The binder, a 79-residue minibinder with four helices, covers the aromatic-rich N-terminal helix of its target, along with nearby loops and a patch toward the C-terminus. The target is cytokinin riboside 5'-monophosphate phosphoribohydrolase from the Bacteroidota/Chlorobiota group.

Target sequence: MCYYYFFLKELNKRIAVFCASSRKTQELYLTEAYNLGAEIARRGDVLVFGAGSTGLMGSLSDGALAAGGKVIGIIPSFMMELEWGRNDLYRLEITNSMEERKERMIDGSDAIVVLPGGNGTMDEFYQVLTMKRLGQYLNPIVVVNVNGFYDSWVEFMQHTVRENFMSEEHMTMFTVVNSPGEVYDAINNSPTWDTDSINRARL

Starting binder: SRRRRREVEDRAVPILAADPEFDRALRRLMAALARNRAAGERLNSPEVRALRARLRELYARIMRGAPDGEAIARYLRDN

In silico complex, binder last:
């Protein structure tokens, strides 16, 4: 019966998280990353991340591991030394390029969660947004607006709609929440994104 | 691996379907989701959250009590 398979699929999702590894960030960002990792683990889900041991990446994975969660890190070989890649994870996947890292983080994920970050985080975020716009990724994308970090970005995205580079329907490709505690509700209530959505959104 | 996971799910489904309490709770969950969708309401209502939590509790109990159930549950948790 399809209902039983629906339940079994909900038991352990792969939650991919994009975030920074920079060290000198505010303590609030580190705390919220830790709380997100812990929540993913408590839900029985698998955290997939960039394998870094510092900054938000370090705090995120610490939270998941402390709560007994399974954590998969994905990192290119040349970055293991540069970012002090973790080796205490459930699984570590070494890639040959940044492009492969992004592909493996996105592929097979049941949701993407975006924490505060810089260029690298935005690169990952816009890749999955572009994929979703094109129908190549159909699962939820949740942006965690810790301390208003993404307020200016939300305004910029609204500006792209005003200038007809994006449509209002494109703004439903992602959900903005204010804290890690809201992430799962956002995942579970995410609008359907399918061929009808893509057609309605097309400019 | 997706084929292998489905083969293991195929083993879990009869175990879960044989438990009337699990079957009843699952049917209530699916009905609640359908009602919420039809009404244009939030899918993950308090009722849905409670049913999901109940189903996870029942799943754990049922699989602990079934022959090979712990091995099946471990596989599904890990894959």
């Amino acid at each position: 019966m399809c209902y039983y398979y629906f339940f079994l699929k909900e038991l352990n999702k792969r939650i991919a998280v994009f975030c920074a590894s920079s060290r000198k960030t505010q303590e609030l960002y580190l705390t919220e990353a830790y709380n997100l990792g812990a929540e993913i683990a408590r839900r029985g889900d698998v955290l997939v991340f960039g394998a870094g041991s510092t900054g938000l990446m370090g705090s995120l994975s610490d939270g998941a591991l402390a709560a007994g969660g399974k954590v998969i890190g994905i990192i290119p070989s040349f970055m293991m030394e540069l970012e002090w890649g973790r080796n205490d994870l459930y699984r570590l996947e070494i890639t040959n390029s940044m492009e492969e890292r992004k592909e493996r983080m996105i592929d097979g994920s049941d949701a993407i969660v975006v924490l505060p970050g810089g260029n690298g985080t935005m690169d990952e975020f816009y890749q999955v947004l572009t994929m979703k716009r094109l129908g190549q990724y159909l699962n939820p994308i949740v942006v965690v607006n810790v301390n208003g970090f993404y307020d200016s970005w939300v305004e910029f995205m609204q500006h792209t709609v005003r200038e007809n580079f994006m449509s209002e329907e494109h703004m439903t490709m992602f959900t903005v929440v204010n804290s890690p505690g809201e992430v799962y509700d956002a995942i579970n209530n995410s609008p359907t994104w399918d061929t009808d959505s893509i057609n309605r959104a097309r400019l | 691996s997706r084929r292998r996971r489905r083969e293991v799910e195929d083993r879990a489904v009869p175990i879960l379907a044989a438990d009337p309490e699990f079957d009843r709770a699952l049917r209530r969950l699916m009905a609640a989701l359908a009602r919420n969708r039809a009404a244009g309401e939030r899918l993950n209502s308090p009722e849905v959250r409670a049913l999901r939590a109940r189903l996870r509790e029942l799943y754990a109990r049922i699989m602990r009590g079934a022959p090979d159930g712990e091995a099946i549950a471990r596989y599904l948790r890990d894959n």

Every structure here is a computed model, and every binding outcome is predicted from such models rather than measured. Substitutions are made on the working design, meaning the best so far.

Q: What does R42P do in the binder loop after helix 2?

A: Predicted affinity is about the same, so the starting design stays. Binder Arg42 forms a salt bridge with target Asp185 and rests against Asn189, which proline only grazes. The bridge appears dispensable.

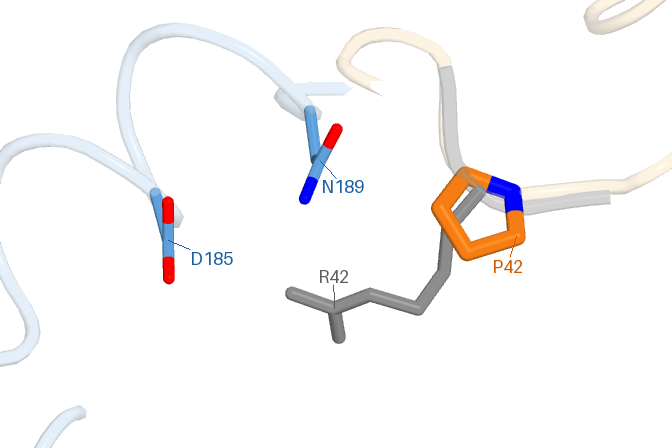
R42P near target Asp185 and Asn189, with the old side chain gray, the new one orange and target residues blue. Only one of the repeated predictions is pictured each time, with dashes for its possible hydrogen bonds; the text goes by what most predictions agree on, which may be fewer bonds.

Q: How does V13L+R77I+D78Q fare, in helices 1 and 4?

A: The calculation disfavors it. Binder Val13 lies against target Tyr4 and Tyr5, while binder Arg77 and Asp78 bond to target Asn12 and Lys70, respectively. Crowding by leucine or the loss of Asp78's charge could matter, but the design has no reliable pose.

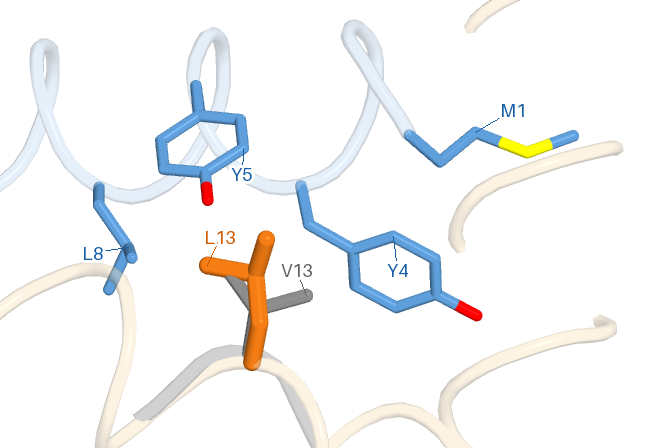
V13L laid onto the earlier pose, near target Tyr4, Tyr5 and Leu8.

Q: What about R77N alone?

A: Predicted binding hardly changes, and arginine stays. Asparagine removes a positive charge near target Lys70 but loses the backbone hydrogen bond to target Asn12, so the effects may cancel.

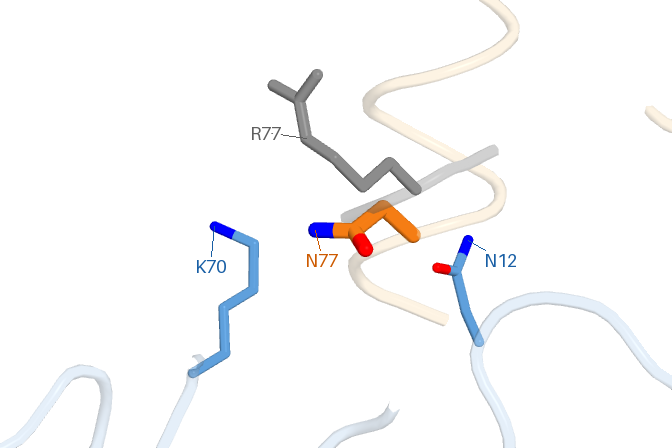
R77N beside target Asn12 and Lys70.

Q: What follows from R5Y+L55I+R56W, in helices 1 and 3?

A: Predicted affinity is lower. Binder Arg5 hydrogen-bonds to target Leu8 and Asn12, Arg56 to the backbone of target Glu10, and Leu55 touches target Phe7. Aromatic rings may replace those arginine bonds poorly, though the new contacts are uncertain.

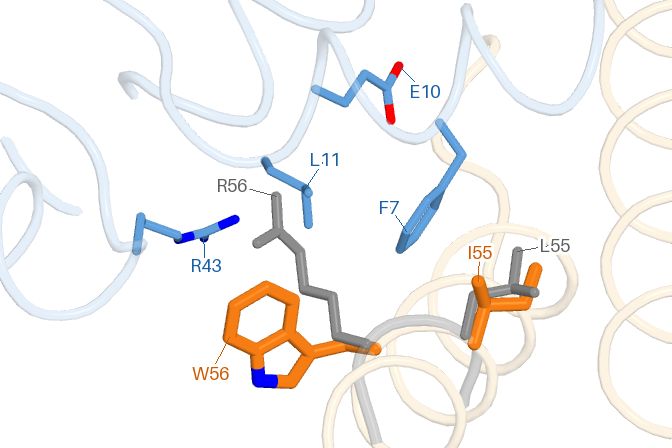
R56W and L55I laid onto the earlier pose, near target Phe7 and Glu10.

Q: And F22W+R27Y+R42L, in helix 2 and the following loop?

A: This design is predicted to bind much more weakly. Binder Phe22 fits against target Tyr4 and Phe7, whereas binder Arg27 has no steady contact and Arg42 has already tolerated replacement. That casts suspicion on the larger tryptophan, without a dependable pose to confirm it.

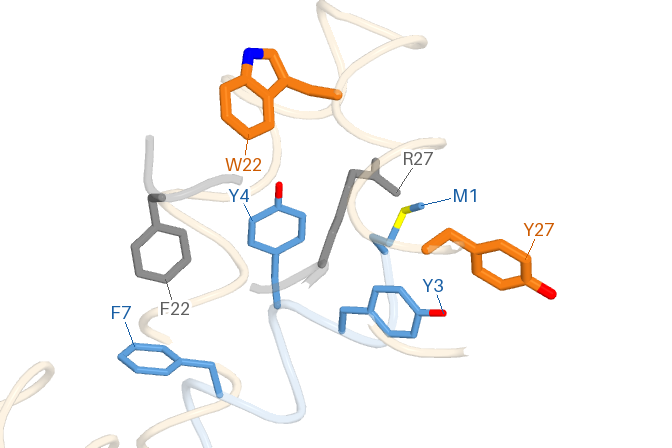
F22W and R27Y laid onto the earlier pose, near target Tyr3, Tyr4 and Phe7.

Q: What happens with F22Q+M30P+N79D, in helix 2 and at the C-terminus?

A: It is strongly disfavored by the calculation, and its placement is unresolved. The binder gives up the Phe22 ring and Met30, which covers target Tyr3 and Phe6. Proline may also disrupt helix 2. Binder Asn79 only brushes target Asn12, making it a less likely cause.

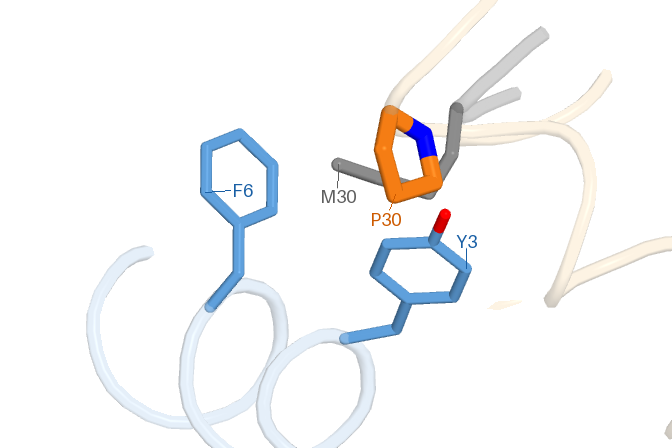
M30P laid onto the earlier pose, beside target Tyr3 and Phe6.

Q: What does N44D do in the loop before helix 3?

A: Predicted affinity is higher, and this becomes the working design. Binder Asp44 keeps the packing against target Asn188 and the backbone bond to Asn189, and adds a hydrogen bond to Asn188. Carboxylate is a good acceptor, which may outweigh the like charge of target Asp185 nearby.

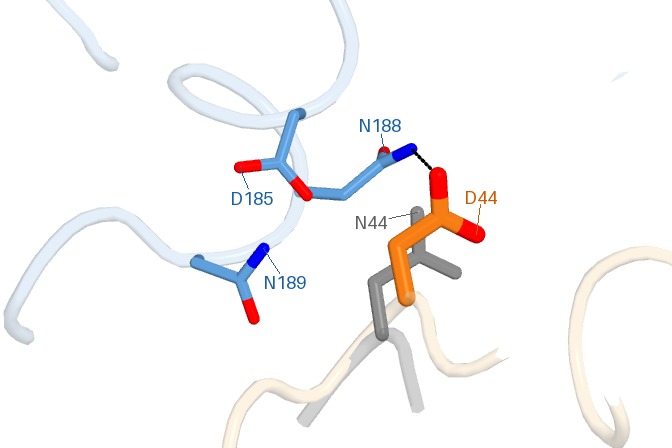
N44D with target Asp185, Asn188 and Asn189.

Q: How does E9F+L26M+L55W fare, across helices 1 to 3?

A: Predicted affinity falls sharply. Binder Glu9 lies on target Tyr5 and Leu8, Leu26 on target Tyr3 and Tyr4, and Leu55 on target Phe7. No clear pose emerges, perhaps because large rings overfill the space around the target helix.

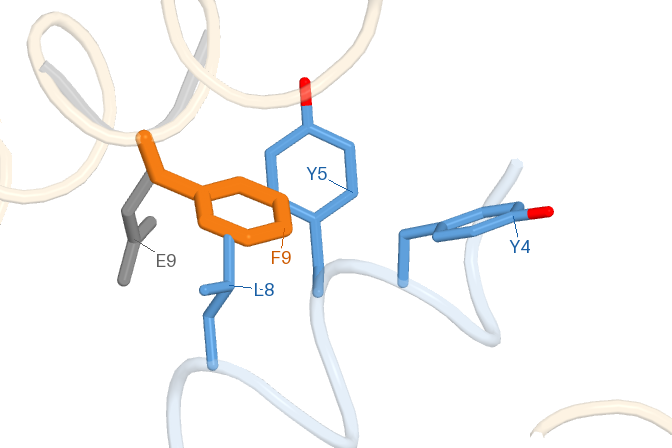
E9F laid onto the earlier pose, near target Tyr4, Tyr5 and Leu8.

Q: What about A53I+A60R+L76F, in helices 3 and 4?

A: It is predicted to bind more weakly. Binder position 76 trades a backbone bond to target Asn12 for packing against Leu8 and Leu11, while binder Ile53 and Arg60 find no steady partner. Binder Asp44 loses its bond to target Asn189, and Asp78 its salt bridge to target Lys70, possibly outweighing the new packing.

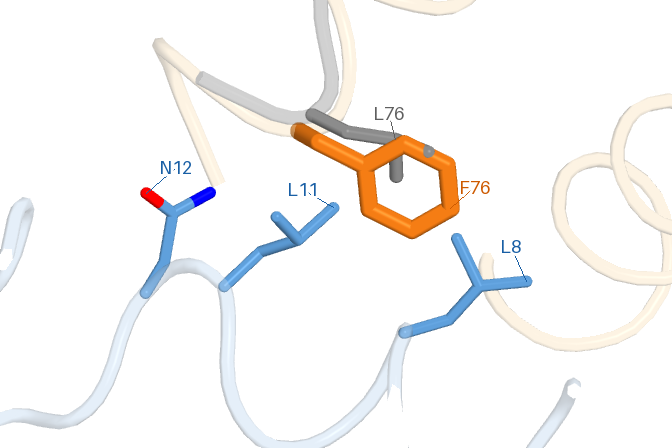
L76F beside target Leu8, Leu11 and Asn12.

Q: What comes of A17S+R52F+R56V, in helices 1 and 3?

A: The calculation strongly disfavors it. Binder Ala17 touches target Tyr4, while binder Arg52 and Arg56 hold target Glu10 through a salt bridge and a bond to its backbone. Removing both arginines may release Glu10, but no trustworthy pose shows this.

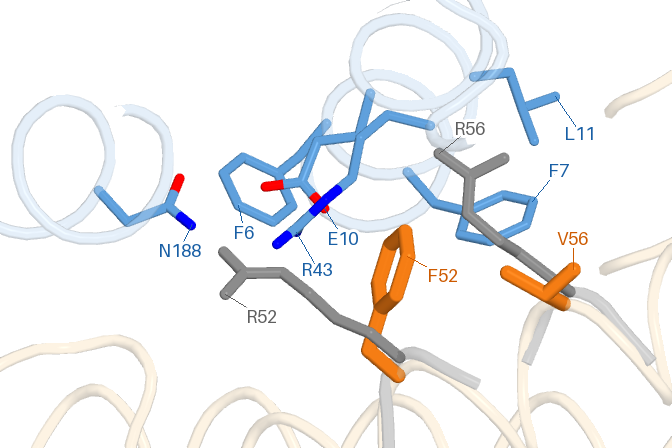
R52F and R56V laid onto the earlier pose, near target Phe7, Glu10 and Leu11.

Q: What does A25N+N36L+G65A do, in helices 2 and 3?

A: Predicted affinity is lower. None of these positions steadily contacts the target, before or after, so direct contacts do not explain it. Binder Leu43 and Asp44 lose backbone bonds to target Asn189, suggesting an indirect effect.

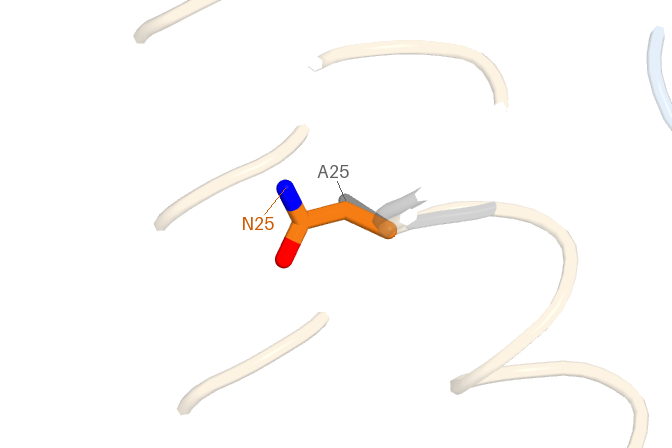
A25N, with the old binder laid onto the new pose and no target residue close enough to draw.

Q: And R74N+L76F+R77V, all in helix 4?

A: The design is predicted to bind more tightly and becomes the working design. Where binder Arg77 only skims the surface, Val77 nestles against target Lys70 and Tyr90, its backbone bonding to target Arg14. Binder Phe76 again covers target Leu8 and Leu11, and Asn74 just reaches target Tyr90. Elsewhere, binder Asp44 gains a salt bridge to target Arg43. This comparison cannot divide the credit.

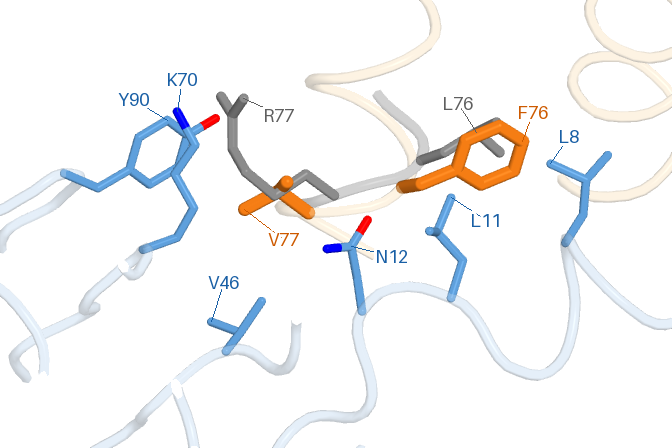
R77V and L76F near target Leu8, Leu11, Lys70 and Tyr90, with the old binder laid onto the new pose.

Q: What if V77R restores the arginine?

A: Predicted affinity is much lower. Binder Arg77 makes a backbone bond to target Lys70 but brings like charges together, and the contacts with target Arg14 and Tyr90 disappear. This single substitution shows that valine matters in the working design.

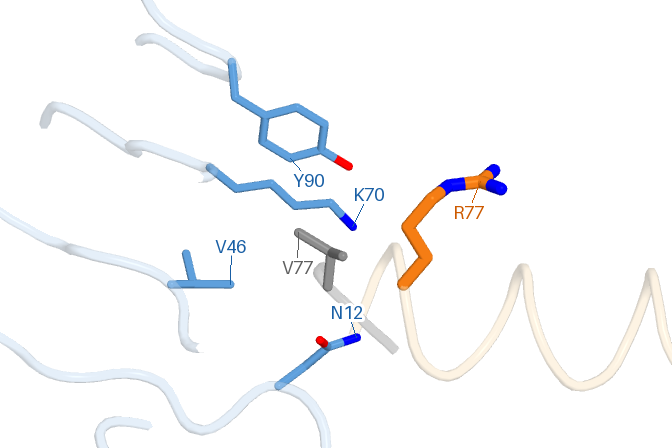
V77R among target Val46, Lys70 and Tyr90.

Q: How does V77S compare?

A: It is predicted to bind far more weakly, so valine stays. Serine hydrogen-bonds to target Lys70 but loses valine's packing and backbone bond. Since serine is uncharged, avoiding repulsion seems insufficient, and nonpolar contact probably counts.

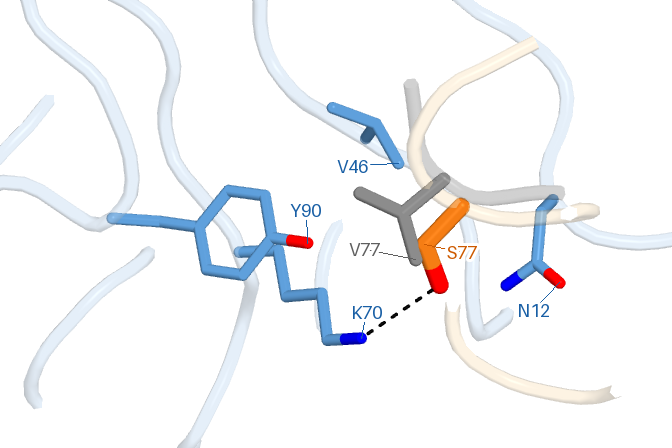
V77S among target Val46, Lys70 and Tyr90.

Q: What follows from R5F+F22V+R56W, across helices 1 to 3?

A: The calculation heavily disfavors it and yields no settled pose. Binder Arg5 bonds to the target backbone at Leu8, and binder Arg56 does so at target Arg42 and Arg43. The rings probably forfeit these bonds, while valine may underfill the space of binder Phe22.

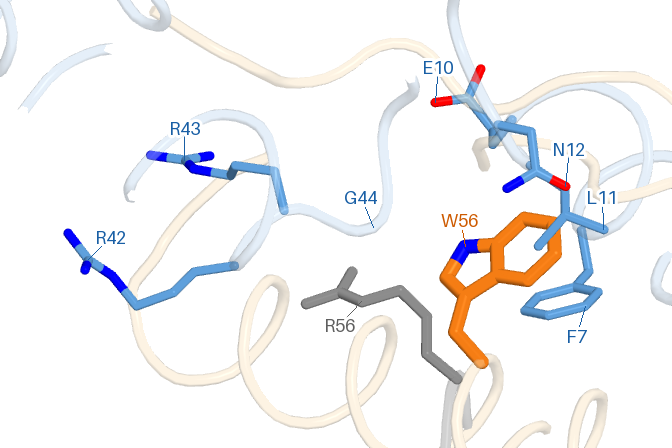
R56W laid onto the earlier pose, near target Arg42, Arg43 and Gly44.

Q: What does D78N do at the end of helix 4?

A: Predicted affinity is essentially unchanged, and aspartate stays. Asparagine keeps the contacts with target Tyr90 and replaces a salt bridge to target Arg91 with a hydrogen bond, apparently an adequate exchange.

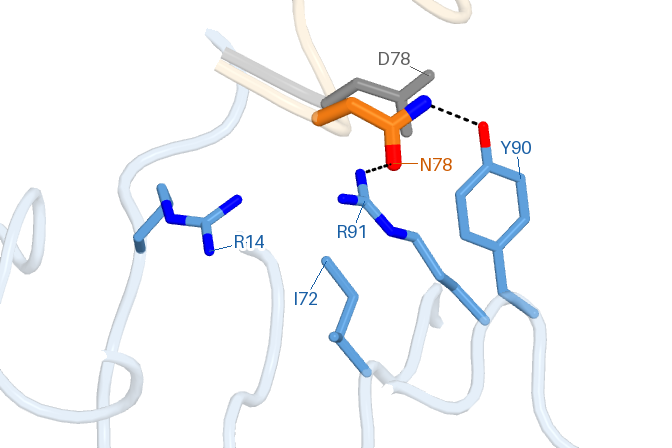
D78N beside target Tyr90 and Arg91.

Q: How does R42P+R56V+A60R fare, in helix 3 and the preceding loop?

A: It is strongly favored by the calculation and becomes the working design. Unlike alanine, binder Arg60 reaches the target backbone at Ala41, Ala67 and Gly68, where its several hydrogen-bond donors suit carbonyl oxygens. Binder Val56 trades hydrogen bonds for packing against target Arg42 and Gly44, while binder Pro42 gives up the bridge to target Asp185. R56V and A60R each appear in earlier disfavored designs, so their value may depend on context.

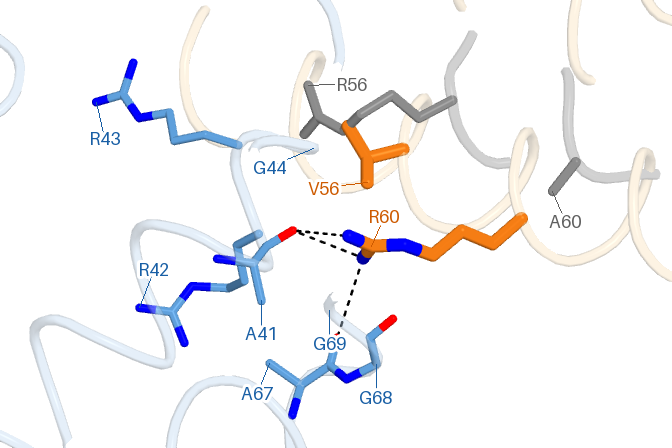
R56V and A60R near target Ala41, Arg42, Gly44, Ala67 and Gly68.

Q: What about R5E+L16E+L26E, in helices 1 and 2?

A: Predicted binding is much weaker. Binder Arg5 now makes little contact, but Leu16 and Leu26 both rest on target Tyr4. Burying carboxylates there is probably costly, although the design cannot be placed reliably.

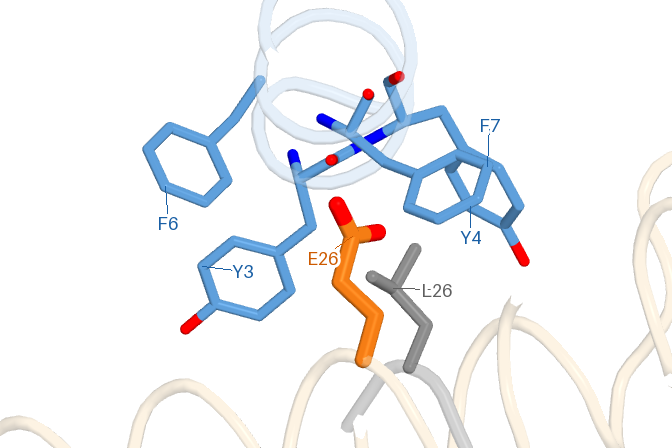
L26E laid onto the earlier pose, near target Tyr3, Tyr4, Phe6 and Phe7.

The best design overall carries R42P+N44D+R56V+A60R+R74N+L76F+R77V and is predicted to bind far more tightly than the start.

Final binder: SRRRRREVEDRAVPILAADPEFDRALRRLMAALARNRAAGEPLDSPEVRALRARLVELYRRIMRGAPDGEAIANYFVDN

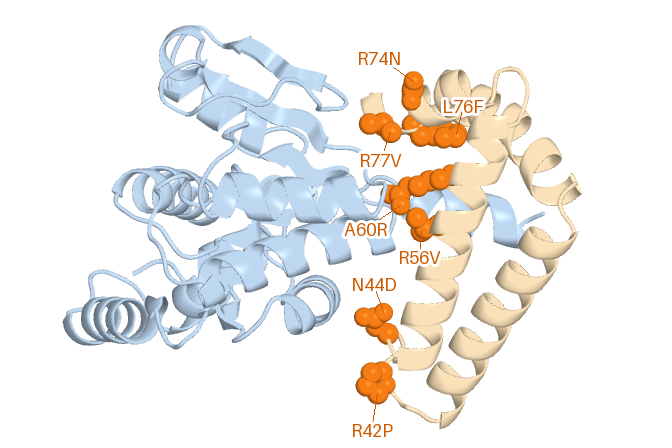
The final complex, with the target pale blue, the binder pale orange and side chains that differ from the start as orange spheres.

The predictions favor a close-fitting nonpolar surface around the target's N-terminal helix. Binder Val13, Leu16, Ala17, Phe22, Leu26, Met30, Leu33, Leu55, Tyr59 and Phe76 supply it, while binder Asp10 and Asp23 hydrogen-bond to target Tyr5 and Tyr4. Designs that put tryptophan, proline or new charges into this surface are disfavored, though always with several substitutions at once.

Beyond that helix, the clearest predicted preferences are binder Val77, against target Val46, Lys70 and Tyr90, and binder Asp44, which ends up paired with target Arg43. Arginine and serine are best avoided in place of that valine. In helix 3, the favored combination has a compact Val56 between Arg52 and Arg60, both bonding to the target backbone. Charge appears optional at binder positions 42 and 78, where removing a salt bridge leaves predicted affinity about the same.